Q: The target is a PilZ domain-containing protein from Bacillaceae.

Target sequence: MGDRRYKRNEAFRYDFGKPLNCEYRQIKVVHDNIEIKSAPNAGEILNISPNGLQLSSEKGNRNLKNGEKVEFTFTLATEPFVMIGEVVWEKNEFHSTLYGVKFLTLGMEKAIVDDLKKFAKNQLKK

Starting nanobody, numbered sequentially like the target: EVQLLESGGGLVQPGGSLRLSCAASGRTSSIQAMGWFRQAPGKGREFVATIMIILELTYYGDSVKGRFTISRDNSKNTAYLQMNSLRAEDTAVYYCAAAKSAGSGGDRASFYEYWGQGTQVTVSS

This is the structural model for those sequences.
Amino acid sequence: MGDRRYKRNEAFRYDFGKPLNCEYRQIKVVHDNIEIKSAPNAGEILNISPNGLQLSSEKGNRNLKNGEKVEFTFTLATEPFVMIGEVVWEKNEFHSTLYGVKFLTLGMEKAIVDDLKKFAKNQLKK
Amino acid sequence: EVQLLESGGGLVQPGGSLRLSCAASGRTSSIQAMGWFRQAPGKGREFVATIMIILELTYYGDSVKGRFTISRDNSKNTAYLQMNSLRAEDTAVYYCAAAKSAGSGGDRASFYEYWGQGTQVTVSS
């Protein structure tokens, strides 16, 4: 019996009308497999699914590269999510760069859907 | 792609009730939201109701809140609009719409990619 709110093979995506603010940090492997995080960068999430997100970052921020690991911190309705993702594509635009990100952090799919429901309910106001 | 077919429109007296149906066919697994809009002669399209399928949330326009109910039958890929306490001002062509995403903009026509042909609802004495 499949999960009624999330089907493994369906493309579920939530579009934010006003993009969701986030922070992101590049993760680099340095000496002896130690990971170092960059300073936080401000970004905007245009849409999210249980498996990834689309990030918009202003020109002037450091460009992310395809394959790069990035830590994202964002709040939907309640507590902050901290998700590790991998950049899978980029698209340059006039004032920003768009990035497709797949999540590497596992097991958060239900938590994302549940908090999206709370977020969406708050947006409806009525 | 996705095709939407409305049914259930007609002539009804003020205070009466009517139930509209919107059957979806084609690549229906891509549909994440279904909604209803209406357009009276000489006016722009007005948002009526939307349902976000996976999140199981509904949202209504101010003019119909409390009188109309949107629902959906997963097994039939069909959305319904139950319209109660109908008024002359509800006279319009009612359009079913569907979107590939859930989202905060579900009360706007630009959110929806697929549209039905519309069904006429006339509320008259």

A: Every structure and binding outcome here is a computed prediction, with no experiment behind it.

Q: Is the nanobody's S29N variant predicted to bind less well than the starting design?

A: No, comparable binding is expected. In CDR1, S29 has no lasting contact with the target, while asparagine reaches the target's E10 with a hydrogen bond. That bond seems to add little, perhaps because water serves both groups equally well. The starting design remains the incumbent, the best so far.

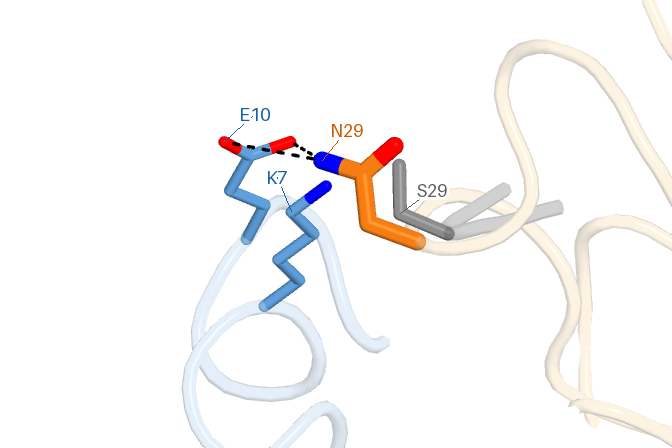
S29N near the target's K7 and E10, with the old side chain gray, the new one orange and target residues blue. Each close-up shows one of several predicted models, with close polar atoms joined by dashes; the description keeps to bonds found in a majority of the models.

Q: If we swap in I54P+A102G, does the predicted hold on the target change?

A: Yes, it weakens greatly. I54 in CDR2 lies against the target's R5 and F12, while A102 in CDR3 touches F12 and Y14 and makes backbone hydrogen bonds with R13 and D15. The variant has no reliable bound position. Proline constrains a loop and glycine loosens one, so either could be responsible.

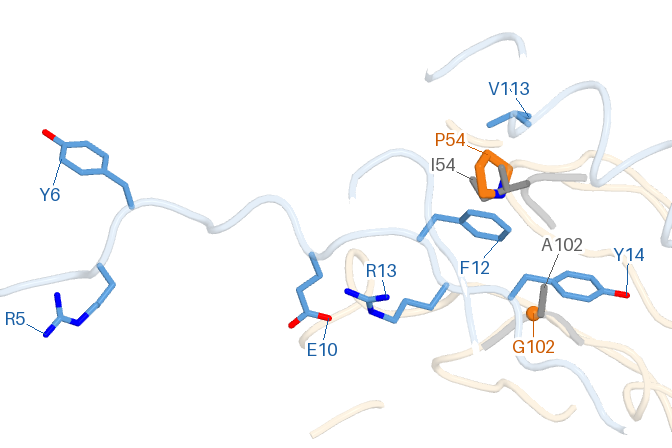
I54P+A102G with the target's R5, F12, R13 and Y14.

Q: Is predicted binding increased, decreased or unchanged by S104T?

A: Essentially unchanged. S104 in CDR3 hydrogen-bonds to the target's Y14 and pairs backbones with D15. Threonine retains the hydroxyl and both interactions, adding a backbone bond to Y14 without evident benefit. The incumbent stays.

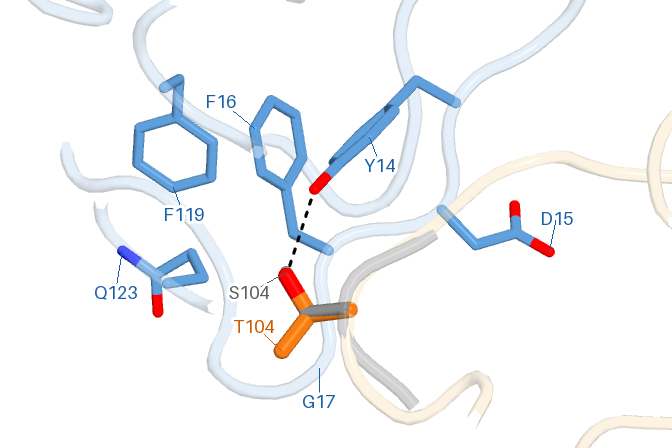
S104T beside the target's Y14, D15 and F16.

Q: Should we anticipate weaker predicted binding from S104R?

A: Yes, weaker binding is expected. Serine's bonds to the target's Y14 and D15 give way to a complex that cannot be modelled with confidence. A long, charged arginine probably fits poorly where the loop runs so close to the target.

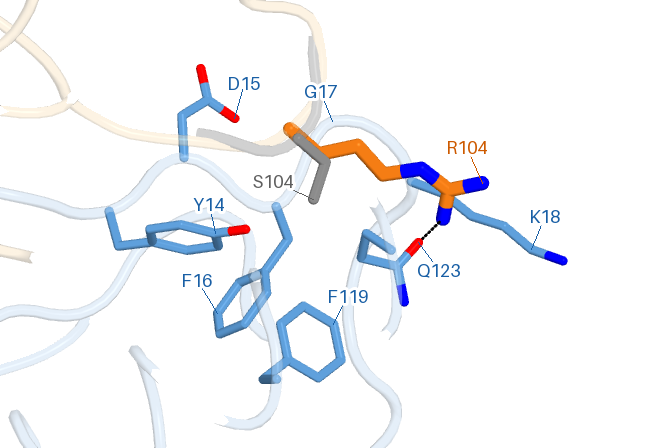
S104R with the target's Y14, D15, K18 and Q123.

Q: Does the modelled grip differ with S29F?

A: Yes, it is far stronger, and this becomes the incumbent. Where serine made no steady contact, phenylalanine rests against the target's K7 and R8, whose long side chains offer hydrocarbon surface to a ring. The backbones of the binder's T28 and I31 now hydrogen-bond to R8, and its Q32 bonds to R8's backbone. The ring appears to seat all of CDR1 against this helix.

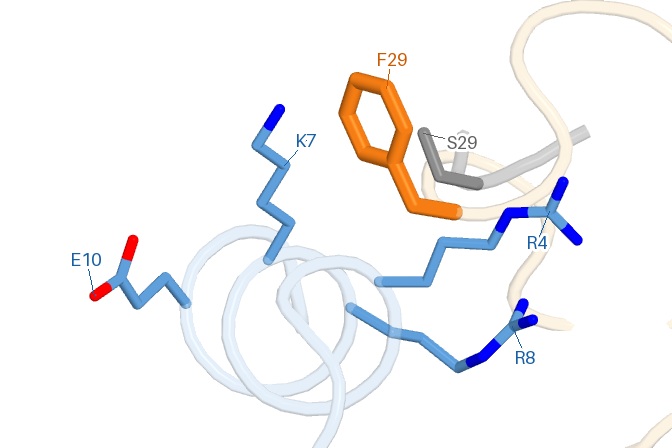
S29F next to the target's K7 and R8.

Q: How would you classify the predicted effect of adding S104N?

A: Predicted binding increases, so S104N joins S29F in the incumbent. Asparagine keeps the hydrogen bond to the target's Y14 and gains contact with Q123, although the backbone pairing with D15 drops out in this model. A compact amide plausibly offers more reach than serine or threonine without arginine's bulk.

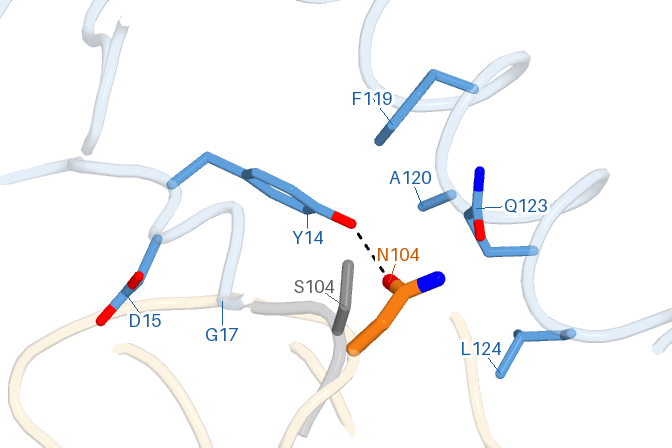
S104N among the target's Y14, D15 and Q123.

Q: Is T58E+A102V predicted to bind less well than the incumbent?

A: Yes, much weaker binding is expected. T58 in CDR2 only grazes the target's L124, whereas A102 sits against F12 and Y14. With a new charge at one site and more bulk at the other, no dependable binding mode emerges. This step cannot separate the two effects.

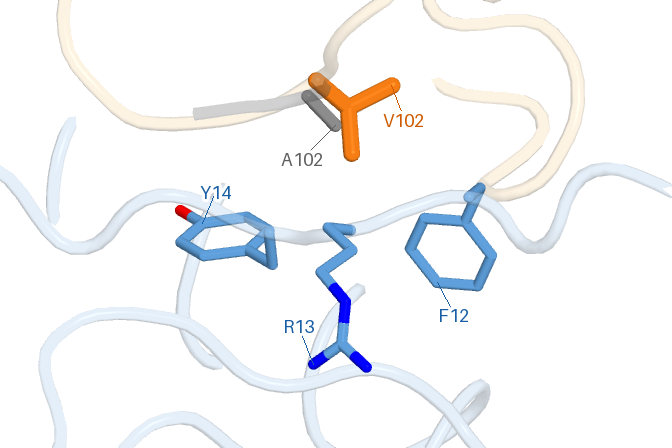
The A102V mutation of this pair, with the target's F12, R13 and Y14.

Q: With A102V alone, is the predicted hold any different?

A: Yes, it is far weaker. Valine keeps alanine's contacts with the target's F12, R13, Y14 and D15. Elsewhere, the binder's E56 gains a salt bridge to K117 and its N104 a bond to F16's backbone, but CDR1 suffers: T28 and Q32 lose their bonds to R8, and F29 leaves K7. The branched side chain may nudge the nanobody enough to unseat that loop.

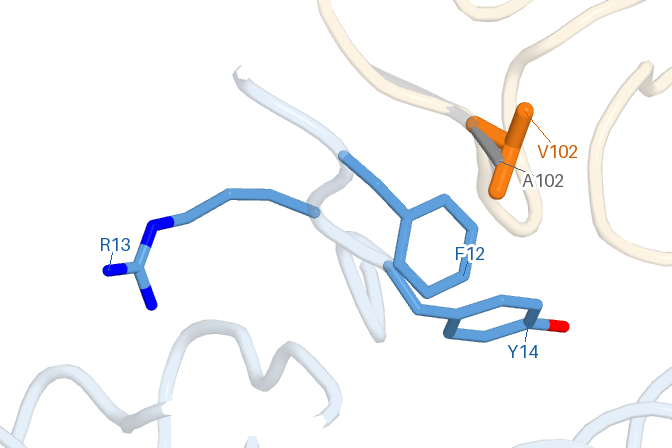
A102V against the target's F12, R13 and Y14.

Q: Does Q32M raise, lower or preserve predicted binding?

A: It lowers it. Q32 in CDR1 touches the target's F12 and hydrogen-bonds to the backbone of R8. Methionine lies against R8, A11 and F12 but cannot replace that bond, which suggests the amide is worth more here than extra nonpolar contact.

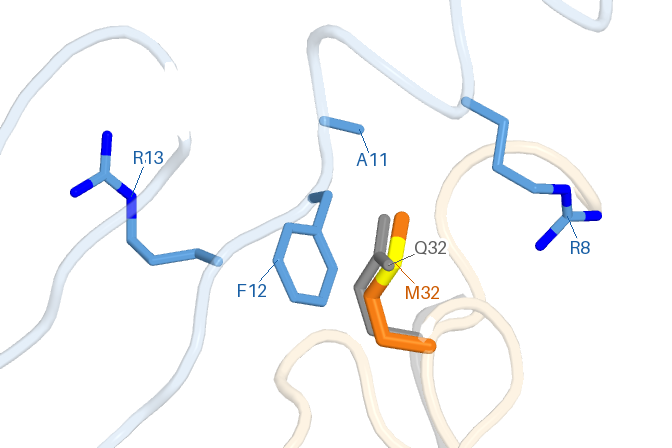
Q32M beside the target's R8, A11 and F12.

Q: Is Y59V+A102V predicted to bind less well?

A: Yes, far weaker binding is predicted. At 59 in CDR2, valine touches the target's L124 as tyrosine did, and V102 keeps alanine's partners, but the nanobody shifts. Its N104 gains contacts with the target's Y14, D15 and F16, while T28, F29 and I31 lose contacts with K7 and R8. A102V is already very costly alone, so the share of Y59V is unclear.

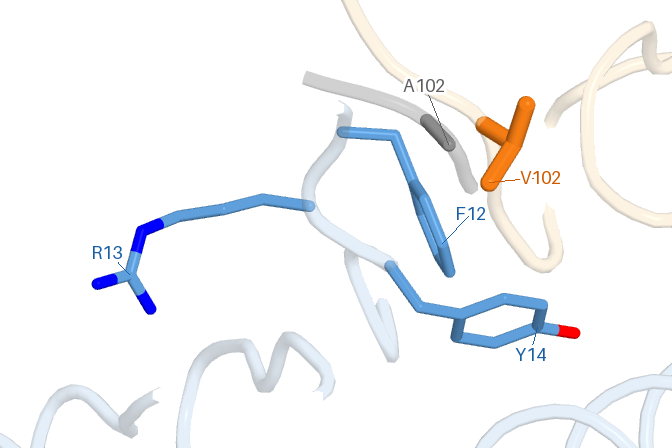
The A102V mutation of this variant, with the target's F12, R13 and Y14.

Q: If we swap in F29K, does the modelled hold change?

A: Yes, it loosens greatly. Phenylalanine leans on the target's K7, but lysine finds no stable partner. The binder's T28, I31 and Q32 all lose their bonds to R8, and a new bond from N104 to the target's F16 does not compensate. Lysine lacks the ring and is probably repelled by this positive patch.

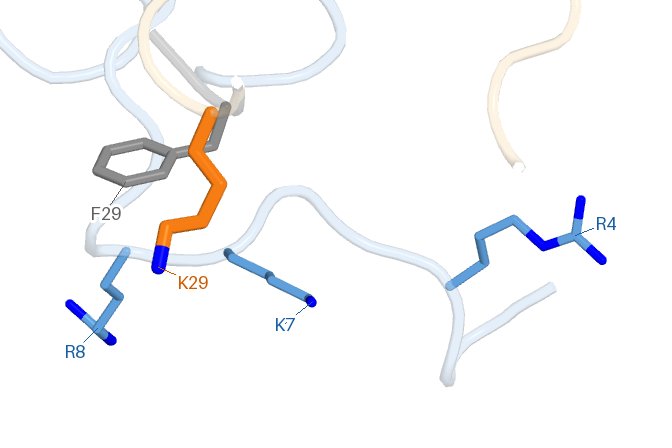
F29K near the target's R4, K7 and R8.

Q: How do the predictions classify T58E by itself?

A: Computed binding is sharply decreased. Threonine only brushes the target's L124, and glutamate makes no persistent contact. The binder's L57 loses the target's K117, while N104 gains contacts with Y14, D15 and F16. These changes do not readily explain so large a drop, though T58 may help shape CDR2. Both mutations in T58E+A102V are therefore costly on their own.

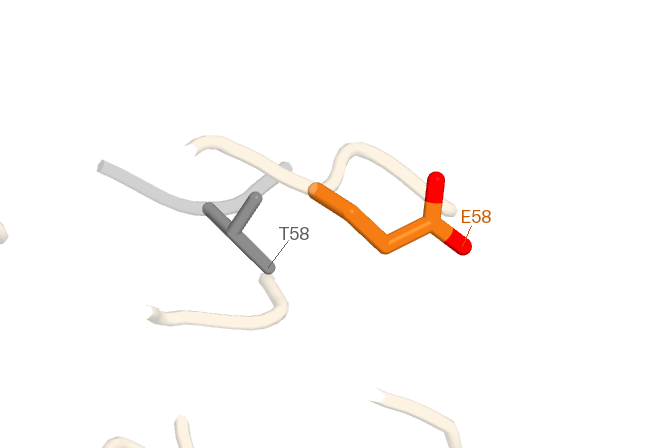
T58E, with no target residue close enough to be drawn.

Q: Is G106I+D107R predicted to bind less well than the incumbent?

A: No, better binding is expected, and both mutations are carried forward. Neither original CDR3 residue engages the target consistently. Isoleucine and arginine both settle against the target's L124, and arginine also hydrogen-bonds to its backbone. The binder's Y59 and framework K65 gain bonds to the backbones of A120 and K126, and N104 packs against Y14, although L57 loses A120. Covering the exposed leucine plausibly helps, but neither mutation can be credited separately.

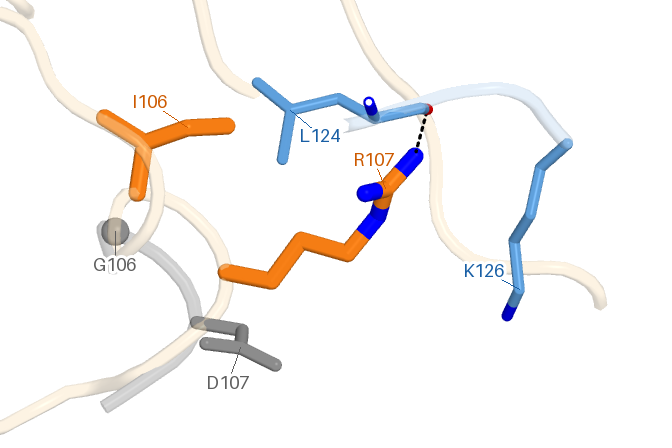
G106I+D107R by the target's L124 and K126.

Q: Does I54D+E56Q alter the predicted grip?

A: Yes, it weakens. In the incumbent, I54 lies against the target's R8, N9 and F12, whereas aspartate retains only F12. Position 56, also in CDR2, skims the target's K117 with either residue. The binder's T28, F29 and I31 lose contacts with K7 and R8 as well. Loss of the hydrophobic isoleucine is a likely cause, though E56Q may contribute.

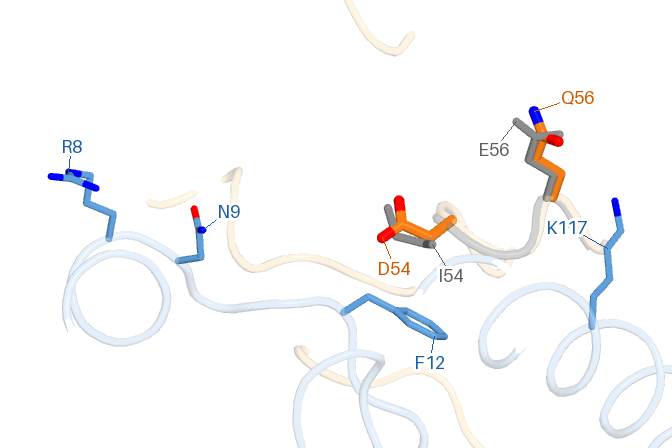
I54D+E56Q with the target's R8, N9, F12 and K117.

Q: Is computed binding increased, decreased or unchanged by L55V?

A: Decreased. L55 in CDR2 reaches the target's F12, Y14, L116 and K117, and its backbone hydrogen-bonds to K117. Valine keeps only the packing against K117, and the binder's R107 no longer packs against L124. The shorter side chain seems unable to fill this largely hydrophobic site.

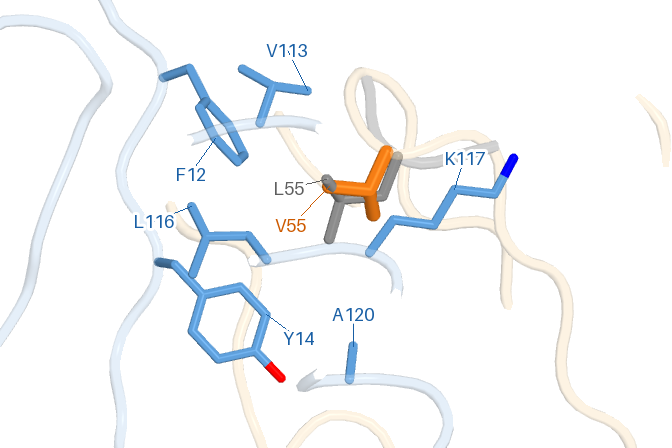
L55V among the target's F12, Y14, L116 and K117.

Q: Should we anticipate weaker modelled binding from L57P?

A: Yes, far weaker. L57 in CDR2 lies along the target's K117 and K121, and with proline the complex has no trustworthy arrangement. Proline probably both gives up that contact and distorts the loop.

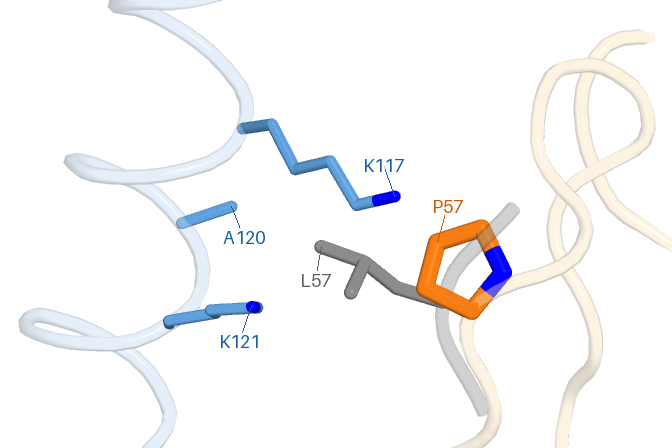
L57P laid onto the earlier design's pose, beside the target's K117, A120 and K121.

Q: With L55P+E56Q, does the modelled hold differ?

A: Yes, it is much weaker. L55 fills the site around the target's F12, Y14, L116 and K117, while E56 has only marginal contact with K117. The variant cannot be placed with confidence. Given the cost of L55V, proline is the likelier cause, but neither mutation is isolated here.

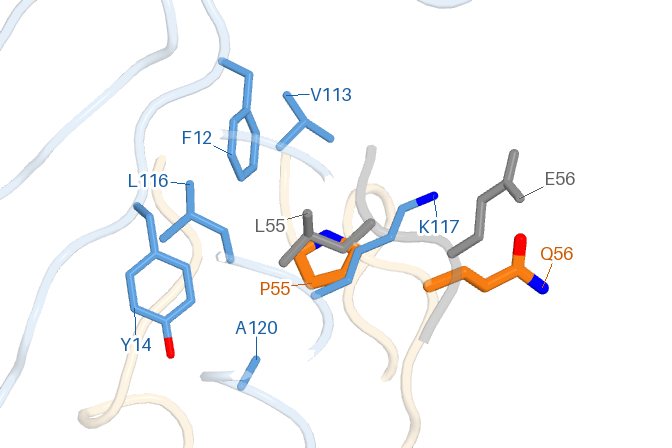
L55P+E56Q with the target's F12, Y14, L116 and K117.

Q: Which design is best overall?

A: The one carrying S29F+S104N+G106I+D107R. It is predicted to bind far better than the start, with a confidently modelled interface.

Final sequence: EVQLLESGGGLVQPGGSLRLSCAASGRTFSIQAMGWFRQAPGKGREFVATIMIILELTYYGDSVKGRFTISRDNSKNTAYLQMNSLRAEDTAVYYCAAAKSAGNGIRRASFYEYWGQGTQVTVSS

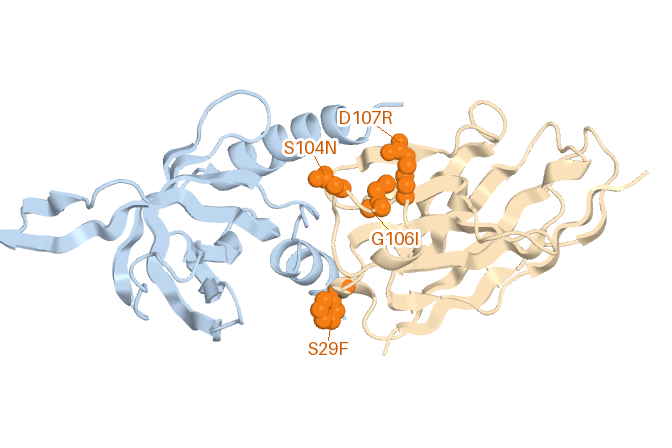
The whole final complex, with the target pale blue, the binder pale orange and side chains that differ from the start as orange spheres.

Q: What does this target want from a binder?

A: The predictions favor engaging three neighboring surfaces. At the target's K7 and R8, they favor an aromatic ring at binder position 29 and a hydrogen-bonding glutamine at 32, with the CDR1 backbone bonded to R8.

Around the target's F12 to F16, they favor a small alanine at binder position 102 and a compact polar residue at 104, asparagine being the best tried, both pairing backbones with the target. Hydrophobic I54 and L55 cover F12, with L55 long enough to reach L116.

Along the target's helix from K117 to L124, they favor keeping the binder's L57 and Y59 and adding the I106 and R107 pair against L124.

They disfavor lysine at binder position 29, methionine at 32, valine at 55 or 102, glutamate at 58, arginine at 104 and the CDR2 proline variants tried. New contacts elsewhere do not rescue the predicted binding of any variant that loosens CDR1 from K7 and R8.